Mutating an antibody Fv against beta-L-arabinobiosidase

The target is beta-L-arabinobiosidase (hypBA2) from Bifidobacterium longum subsp. longum.

Target sequence: TNVDSASKSTTNVAKDADVTGTTYAEKDTNYPAKNAVDGKTVMESFWGTKGSENKTDTLNIKFKDGKQKIDDIRLYFYQSSSSQTISGYAEPANYKLEYQKDDGTWAPIADQVRTPNYAGANYNRIQFTPVETTTIRVTFTPQAGMAVGVKEIEAYNT

Starting Fv, numbered sequentially along each chain: VH: QVQLVQSGAEVKKPGASVKVSCKAFGYTFTGHALHWVRQAPGQGLEWVGWINPYSGDTNYAQKFQGRVTMTRDTSISTAYMELSRLRSDDTAVYYCARVRWGYDAFDIWGQGTMVTVSS VL: DIQMTQSPSSVSASVGDRVTIACRASESISSYLNWYQQRPGKAPQLLIYAASRLQSGVPSRFSGSGSGTDFTLTINSLQPEDFATYYCQQSWYYPWTFGGGTKLEIK

The structures and binding effects described here, however plausible, are predictions and have not been measured.

Step 1. Does heavy-chain G31H/D104E with light-chain Y93W enhance binding to the target?

Result: No, it is predicted to reduce binding. The Fv docks differently. Heavy-chain position 31 leaves target N117 for A144 and G145, heavy-chain position 104 moves its salt bridge from target K96 to K50, and light-chain position 93 leaves target K55 and T56 for I86. No single mutation can be blamed, and the starting design remains the running best.

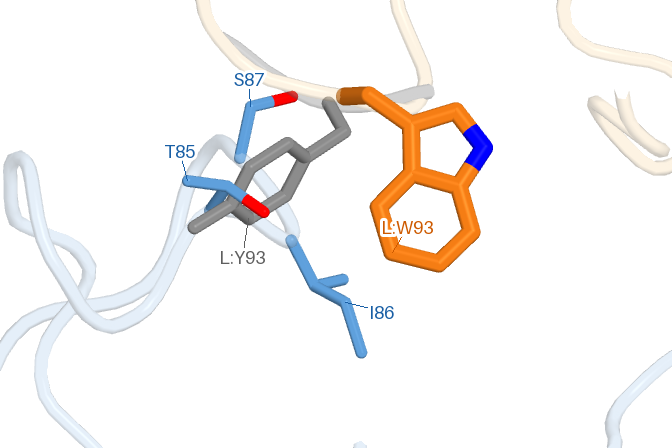
Light-chain Y93W near target T85, I86 and S87 (blue), with the old binder laid onto the new pose, the old side chain gray and the new one orange. Throughout, dashed lines are the polar contacts of just the one model drawn; the description keeps to bonds found in a majority of the models.

Step 2. Is the interaction likely to be reinforced by heavy-chain D57N with light-chain W96Y?

Result: Yes, it is predicted to be reinforced. Heavy-chain D57 only grazes target Q143, whereas N57, whose amide can both donate and accept, hydrogen-bonds to it. Light-chain Y96 brushes target N94 and K96, where tryptophan has no steady contact. Light-chain Y32 and Y94 gain hydrogen bonds to the target's L97 backbone and N94, respectively. Together these may outweigh the salt bridge lost between heavy-chain R100 and target D111. Both mutations enter the running best.

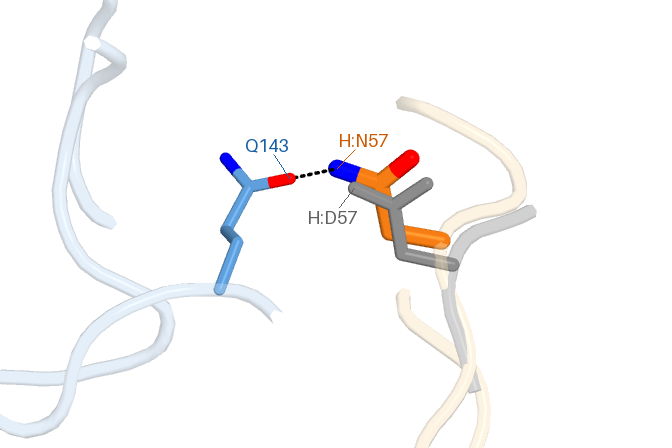
Heavy-chain D57N beside target Q143.

Step 3. What is the impact of heavy-chain Y54N/R100W/G102A on binding strength?

Result: Predicted binding strength is essentially unaffected. In the heavy chain, N54 keeps the packing against target Y118 and adds a hydrogen bond, W100 just reaches target Q112, and A102 rests against Q112, which glycine only skims. Heavy-chain Y103 also bonds to that residue's backbone. The extra contacts bring no clear gain, so the running best stays.

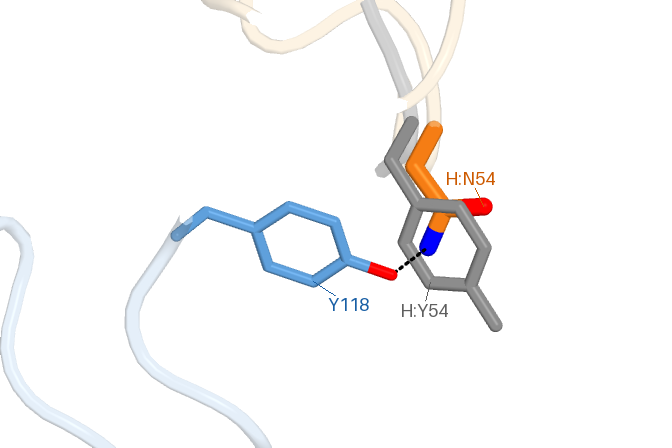
Heavy-chain Y54N beside target Y118.

Step 4. Would heavy-chain D104Q with light-chain S30N make a stronger or a weaker candidate?

Result: Far weaker, the prediction suggests. In the running best, heavy-chain D104 forms a salt bridge with target K96 and light-chain S30 hydrogen-bonds to target E98. The variant cannot be placed reliably, so its contacts are unknown. Removing the charge opposite the lysine, enlarging the serine, or both could be responsible. Neither mutation is kept.

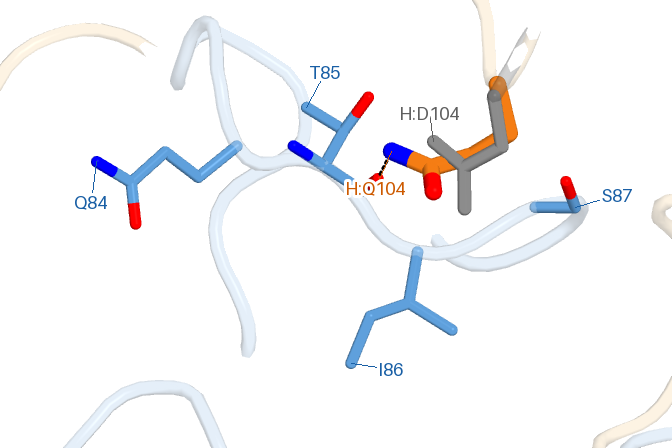
Heavy-chain D104Q with target Q84, T85, I86 and S87, the old binder laid onto the new pose.

Step 5. Does heavy-chain Y54N with light-chain Y93T enhance binding?

Result: No, modelled binding is about the same. Heavy-chain N54 still lies against target Y118. The smaller light-chain T93 gives up most of tyrosine's packing with target K55, T56 and T141, while light-chain Y94 gains a backbone hydrogen bond to K55, perhaps compensating. The running best is unchanged.

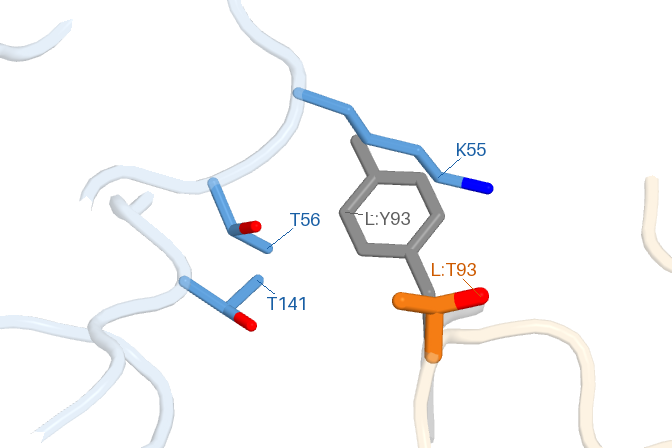
Light-chain Y93T with target K55, T56 and T141.

Step 6. Is heavy-chain N52H/G102A likely to reinforce the interaction?

Result: No, it is expected to stay much as it is. Heavy-chain H52 turns a glancing contact with target Y118 into packing and bonds to the target's N117 backbone. Heavy-chain A102 and W101 settle against target Q112 and Y95, respectively. However, both hydrogen bonds to target Q143 and L97 from step 2 disappear, which may cancel the gains. The mutations are dropped.

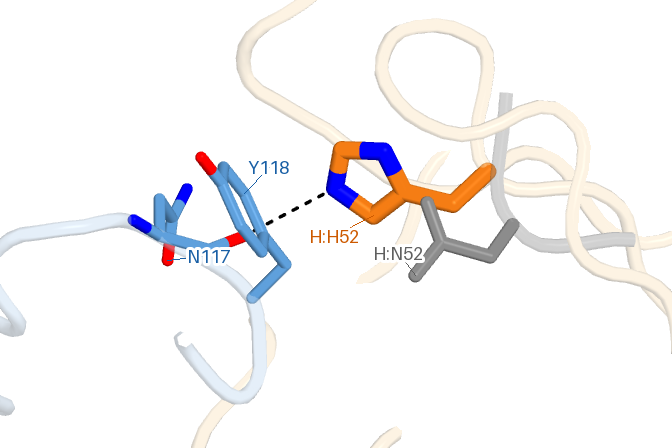
Heavy-chain N52H with target N117 and Y118.

Step 7. How does heavy-chain W101E affect binding strength?

Result: Predicted binding strength increases slightly. Glutamate keeps tryptophan's contact with target N117 but not with Y118, and it forms no salt bridge. Heavy-chain Y103 now lies against target Q112 and hydrogen-bonds to its backbone, so removing the bulky indole may let the loop seat better. E101 joins the running best.

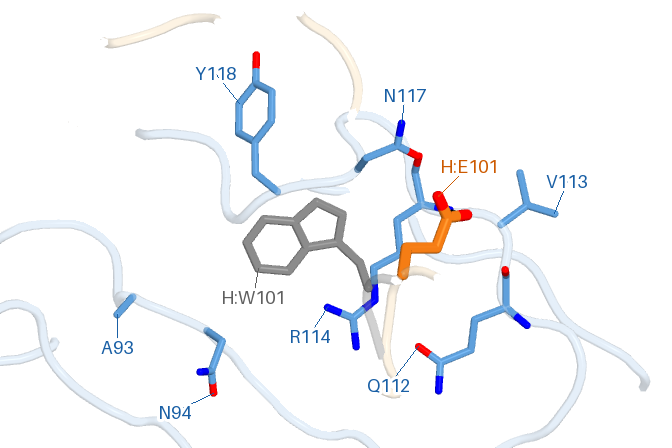
Heavy-chain W101E with target Q112, R114, N117 and Y118.

Step 8. Would heavy-chain Y54N/E101W with light-chain Y96W be a stronger or a weaker candidate?

Result: Weaker, as modelled. Heavy-chain W101 spreads over target R114, N117 and Y118, heavy-chain N54 stays on Y118, and light-chain W96 loses the faint contact with target N94 and K96. Despite gains that include a salt bridge from heavy-chain D104 to target K96, heavy-chain Y103 loses its hydrogen bonds to the target backbone at I109 and Q112, a plausible cost. The running best stands.

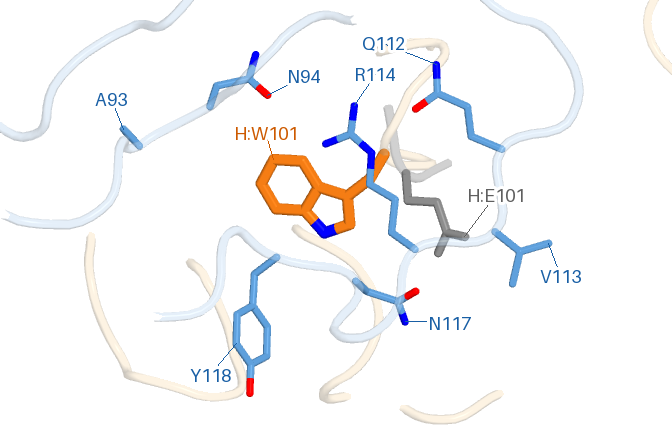
Heavy-chain E101W with target Q112, R114, N117 and Y118.

Step 9. Does heavy-chain H32Y/A33F/G102A enhance binding?

Result: No, computed binding is largely unaltered. In the heavy chain, Y32 trades histidine's hydrogen bond to target N117 for packing, F33 reaches target Y118 where alanine makes no steady contact, and A102 fits against target Q112 and R114. Heavy-chain Y103 loses its packing with Q112, so gains and losses may balance. The running best stays.

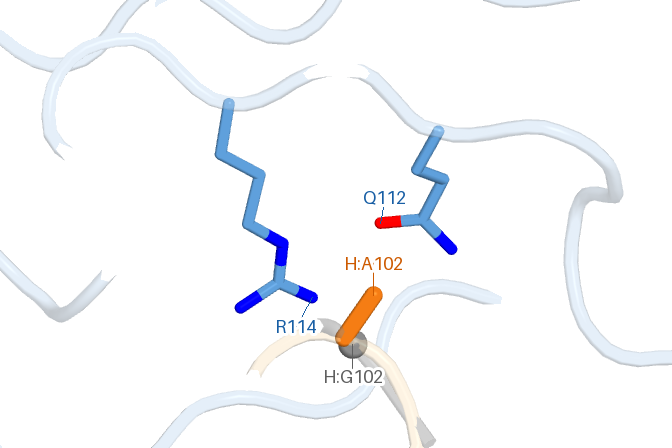
Heavy-chain G102A with target Q112 and R114.

Step 10. Is the interaction likely to be reinforced by heavy-chain Y54N/E101W?

Result: No, it is predicted to be undermined. Heavy-chain N54 leaves target Y118 to hydrogen-bond with N117, which heavy-chain W101 also touches. Although heavy-chain T30 and N52 gain bonds there too, heavy-chain Y103 again loses its hold on target I109 and Q112. The decline therefore does not require step 8's light-chain mutation. Step 7 points to tryptophan as a cause, though Y54N may contribute. Neither is kept.

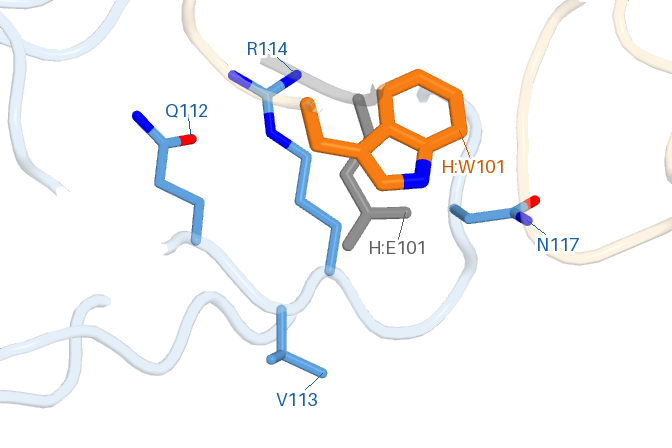
Heavy-chain E101W with target Q112, V113, R114 and N117.

Step 11. What impact does heavy-chain H32Y/G102A with light-chain R53W have on binding strength?

Result: Modelled binding strength hardly changes. Heavy-chain Y32 leans on target N117 instead of bonding to it and makes a backbone hydrogen bond to Y118. Heavy-chain A102 and light-chain W53 firm up marginal contacts with target Q112 and A110, respectively. Heavy-chain Y103 loses its packing with Q112, possibly offsetting them. The running best is retained.

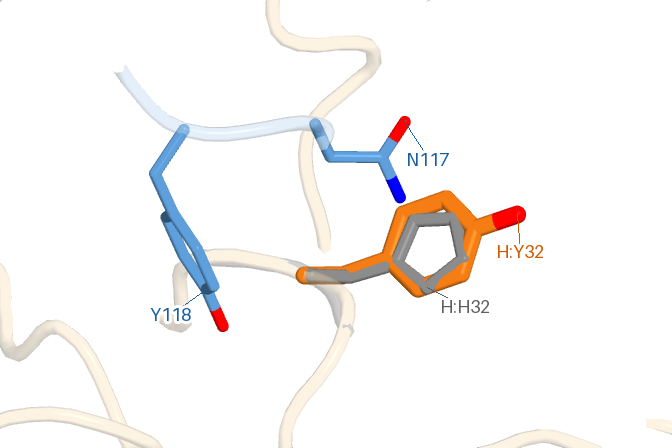
Heavy-chain H32Y with target N117 and Y118.

Step 12. Would heavy-chain H32Y/R100W be a stronger or a weaker candidate?

Result: Neither; it seems equivalent in the prediction. Heavy-chain Y32 again swaps a hydrogen bond for packing at target N117. Heavy-chain R100 has no steady contact and W100 only grazes target Q112, suggesting a peripheral position. The mutations are not carried forward.

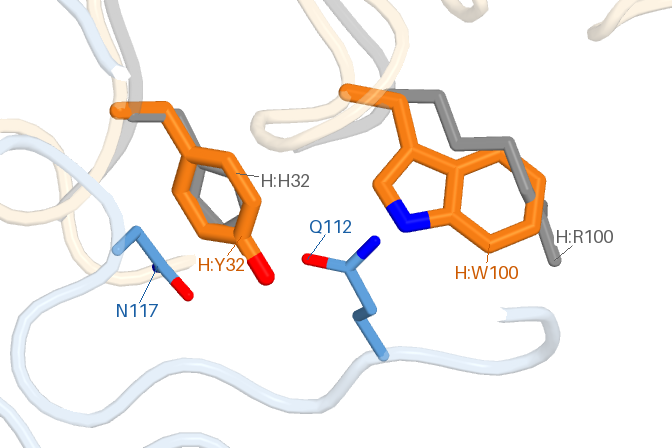
Heavy-chain H32Y/R100W with target Q112 and N117.

Step 13. Does heavy-chain H32Y/A33F/E101H/G102A with light-chain Y93T enhance binding?

Result: Yes, it slightly enhances predicted binding. Heavy-chain Y32, F33 and A102 repeat their step 9 contacts. Heavy-chain H101, a ring smaller than tryptophan's, covers target N117 and Y118, where the running best's glutamate meets only N117. Light-chain T93 retains just a trace of contact with target T56, while light-chain Y94 gains a backbone bond to target K55. Comparison with step 9 suggests that E101H, Y93T or their interplay with the rest tips the balance. All five enter the running best.

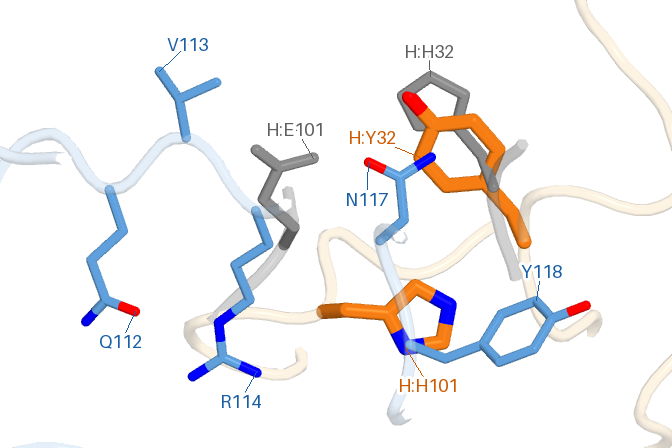
Heavy-chain H32Y/E101H with target Q112, R114, N117 and Y118.

Step 14. Is heavy-chain S55R likely to reinforce the interaction?

Result: No, the prediction leaves it about as it is. Where serine has no steady partner, arginine forms a salt bridge with target E91, and light-chain R53 gains another with target D111. Light-chain Y94 loses its bond to target K55. The cost of stripping water from charged groups may offset the new pairs. The running best stays.

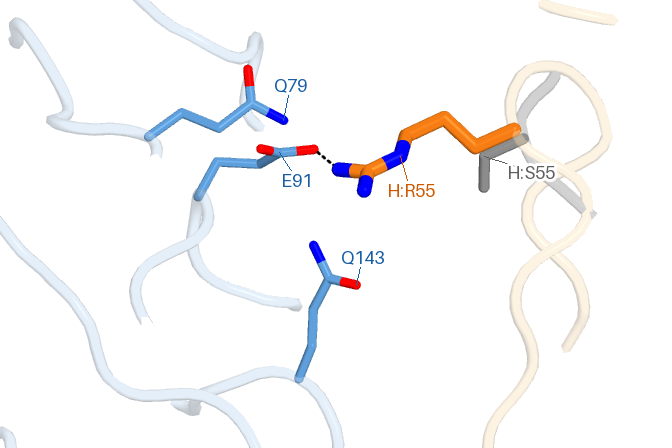
Heavy-chain S55R with target Q79, E91 and Q143.

Step 15. How does heavy-chain G31S with light-chain R53W affect binding strength?

Result: Computed binding strength is practically unaffected. Heavy-chain S31 keeps glycine's hydrogen bond to target N117, which uses the binder's backbone. Light-chain W53 rests on target P108 and A110, where arginine only skims A110, but without evident benefit. Neither mutation is adopted.

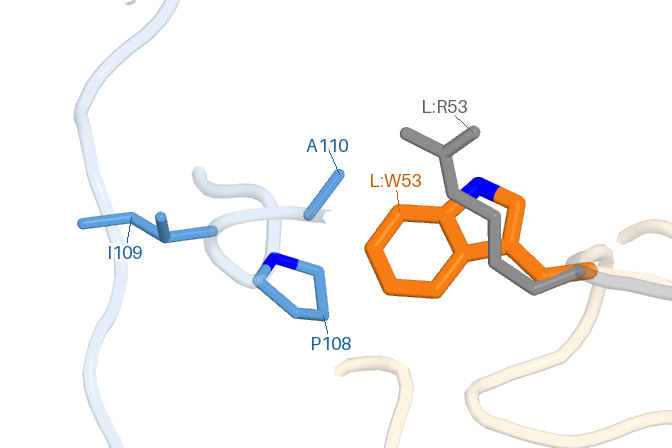
Light-chain R53W with target P108, I109 and A110.

The overall best is the step 13 design, carrying heavy-chain H32Y/A33F/D57N/W101H/G102A and light-chain Y93T/W96Y. It is predicted to bind far better than the start, with a confidently modelled interface.

Final sequence: VH: QVQLVQSGAEVKKPGASVKVSCKAFGYTFTGYFLHWVRQAPGQGLEWVGWINPYSGNTNYAQKFQGRVTMTRDTSISTAYMELSRLRSDDTAVYYCARVRHAYDAFDIWGQGTMVTVSS VL: DIQMTQSPSSVSASVGDRVTIACRASESISSYLNWYQQRPGKAPQLLIYAASRLQSGVPSRFSGSGSGTDFTLTINSLQPEDFATYYCQQSWTYPYTFGGGTKLEIK

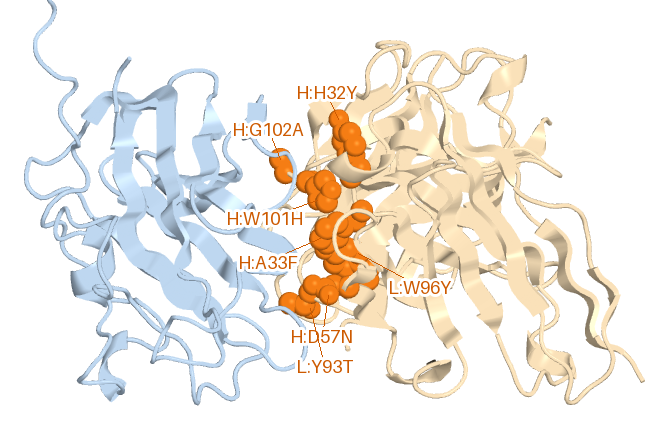
The final complex, with the target pale blue, the binder pale orange and side chains that differ from the start as orange spheres.

The predictions favor rings around target N117 and Y118, supplied by heavy-chain Y32, F33 and H101, although the first two help only in combination, if at all. They also favor heavy-chain Y103 hydrogen-bonding to the target backbone at I109, D111 and Q112, with a small residue at position 102. An amide at heavy-chain 57 facing target Q143 is favored together with light-chain Y96. Light-chain Y32 and W92 provide aromatic packing around target K96, while light-chain S30 and Y94 offer hydrogen bonds to target E98 and N94.

The predictions disfavor tryptophan at heavy-chain 101 and changes that break Y103's bonds. They also support keeping heavy-chain D104, since both variants replacing it lose the pose, though each carries other mutations. Extra bulk or charge at heavy-chain 55 and 100 or light-chain 53 brings no predicted advantage.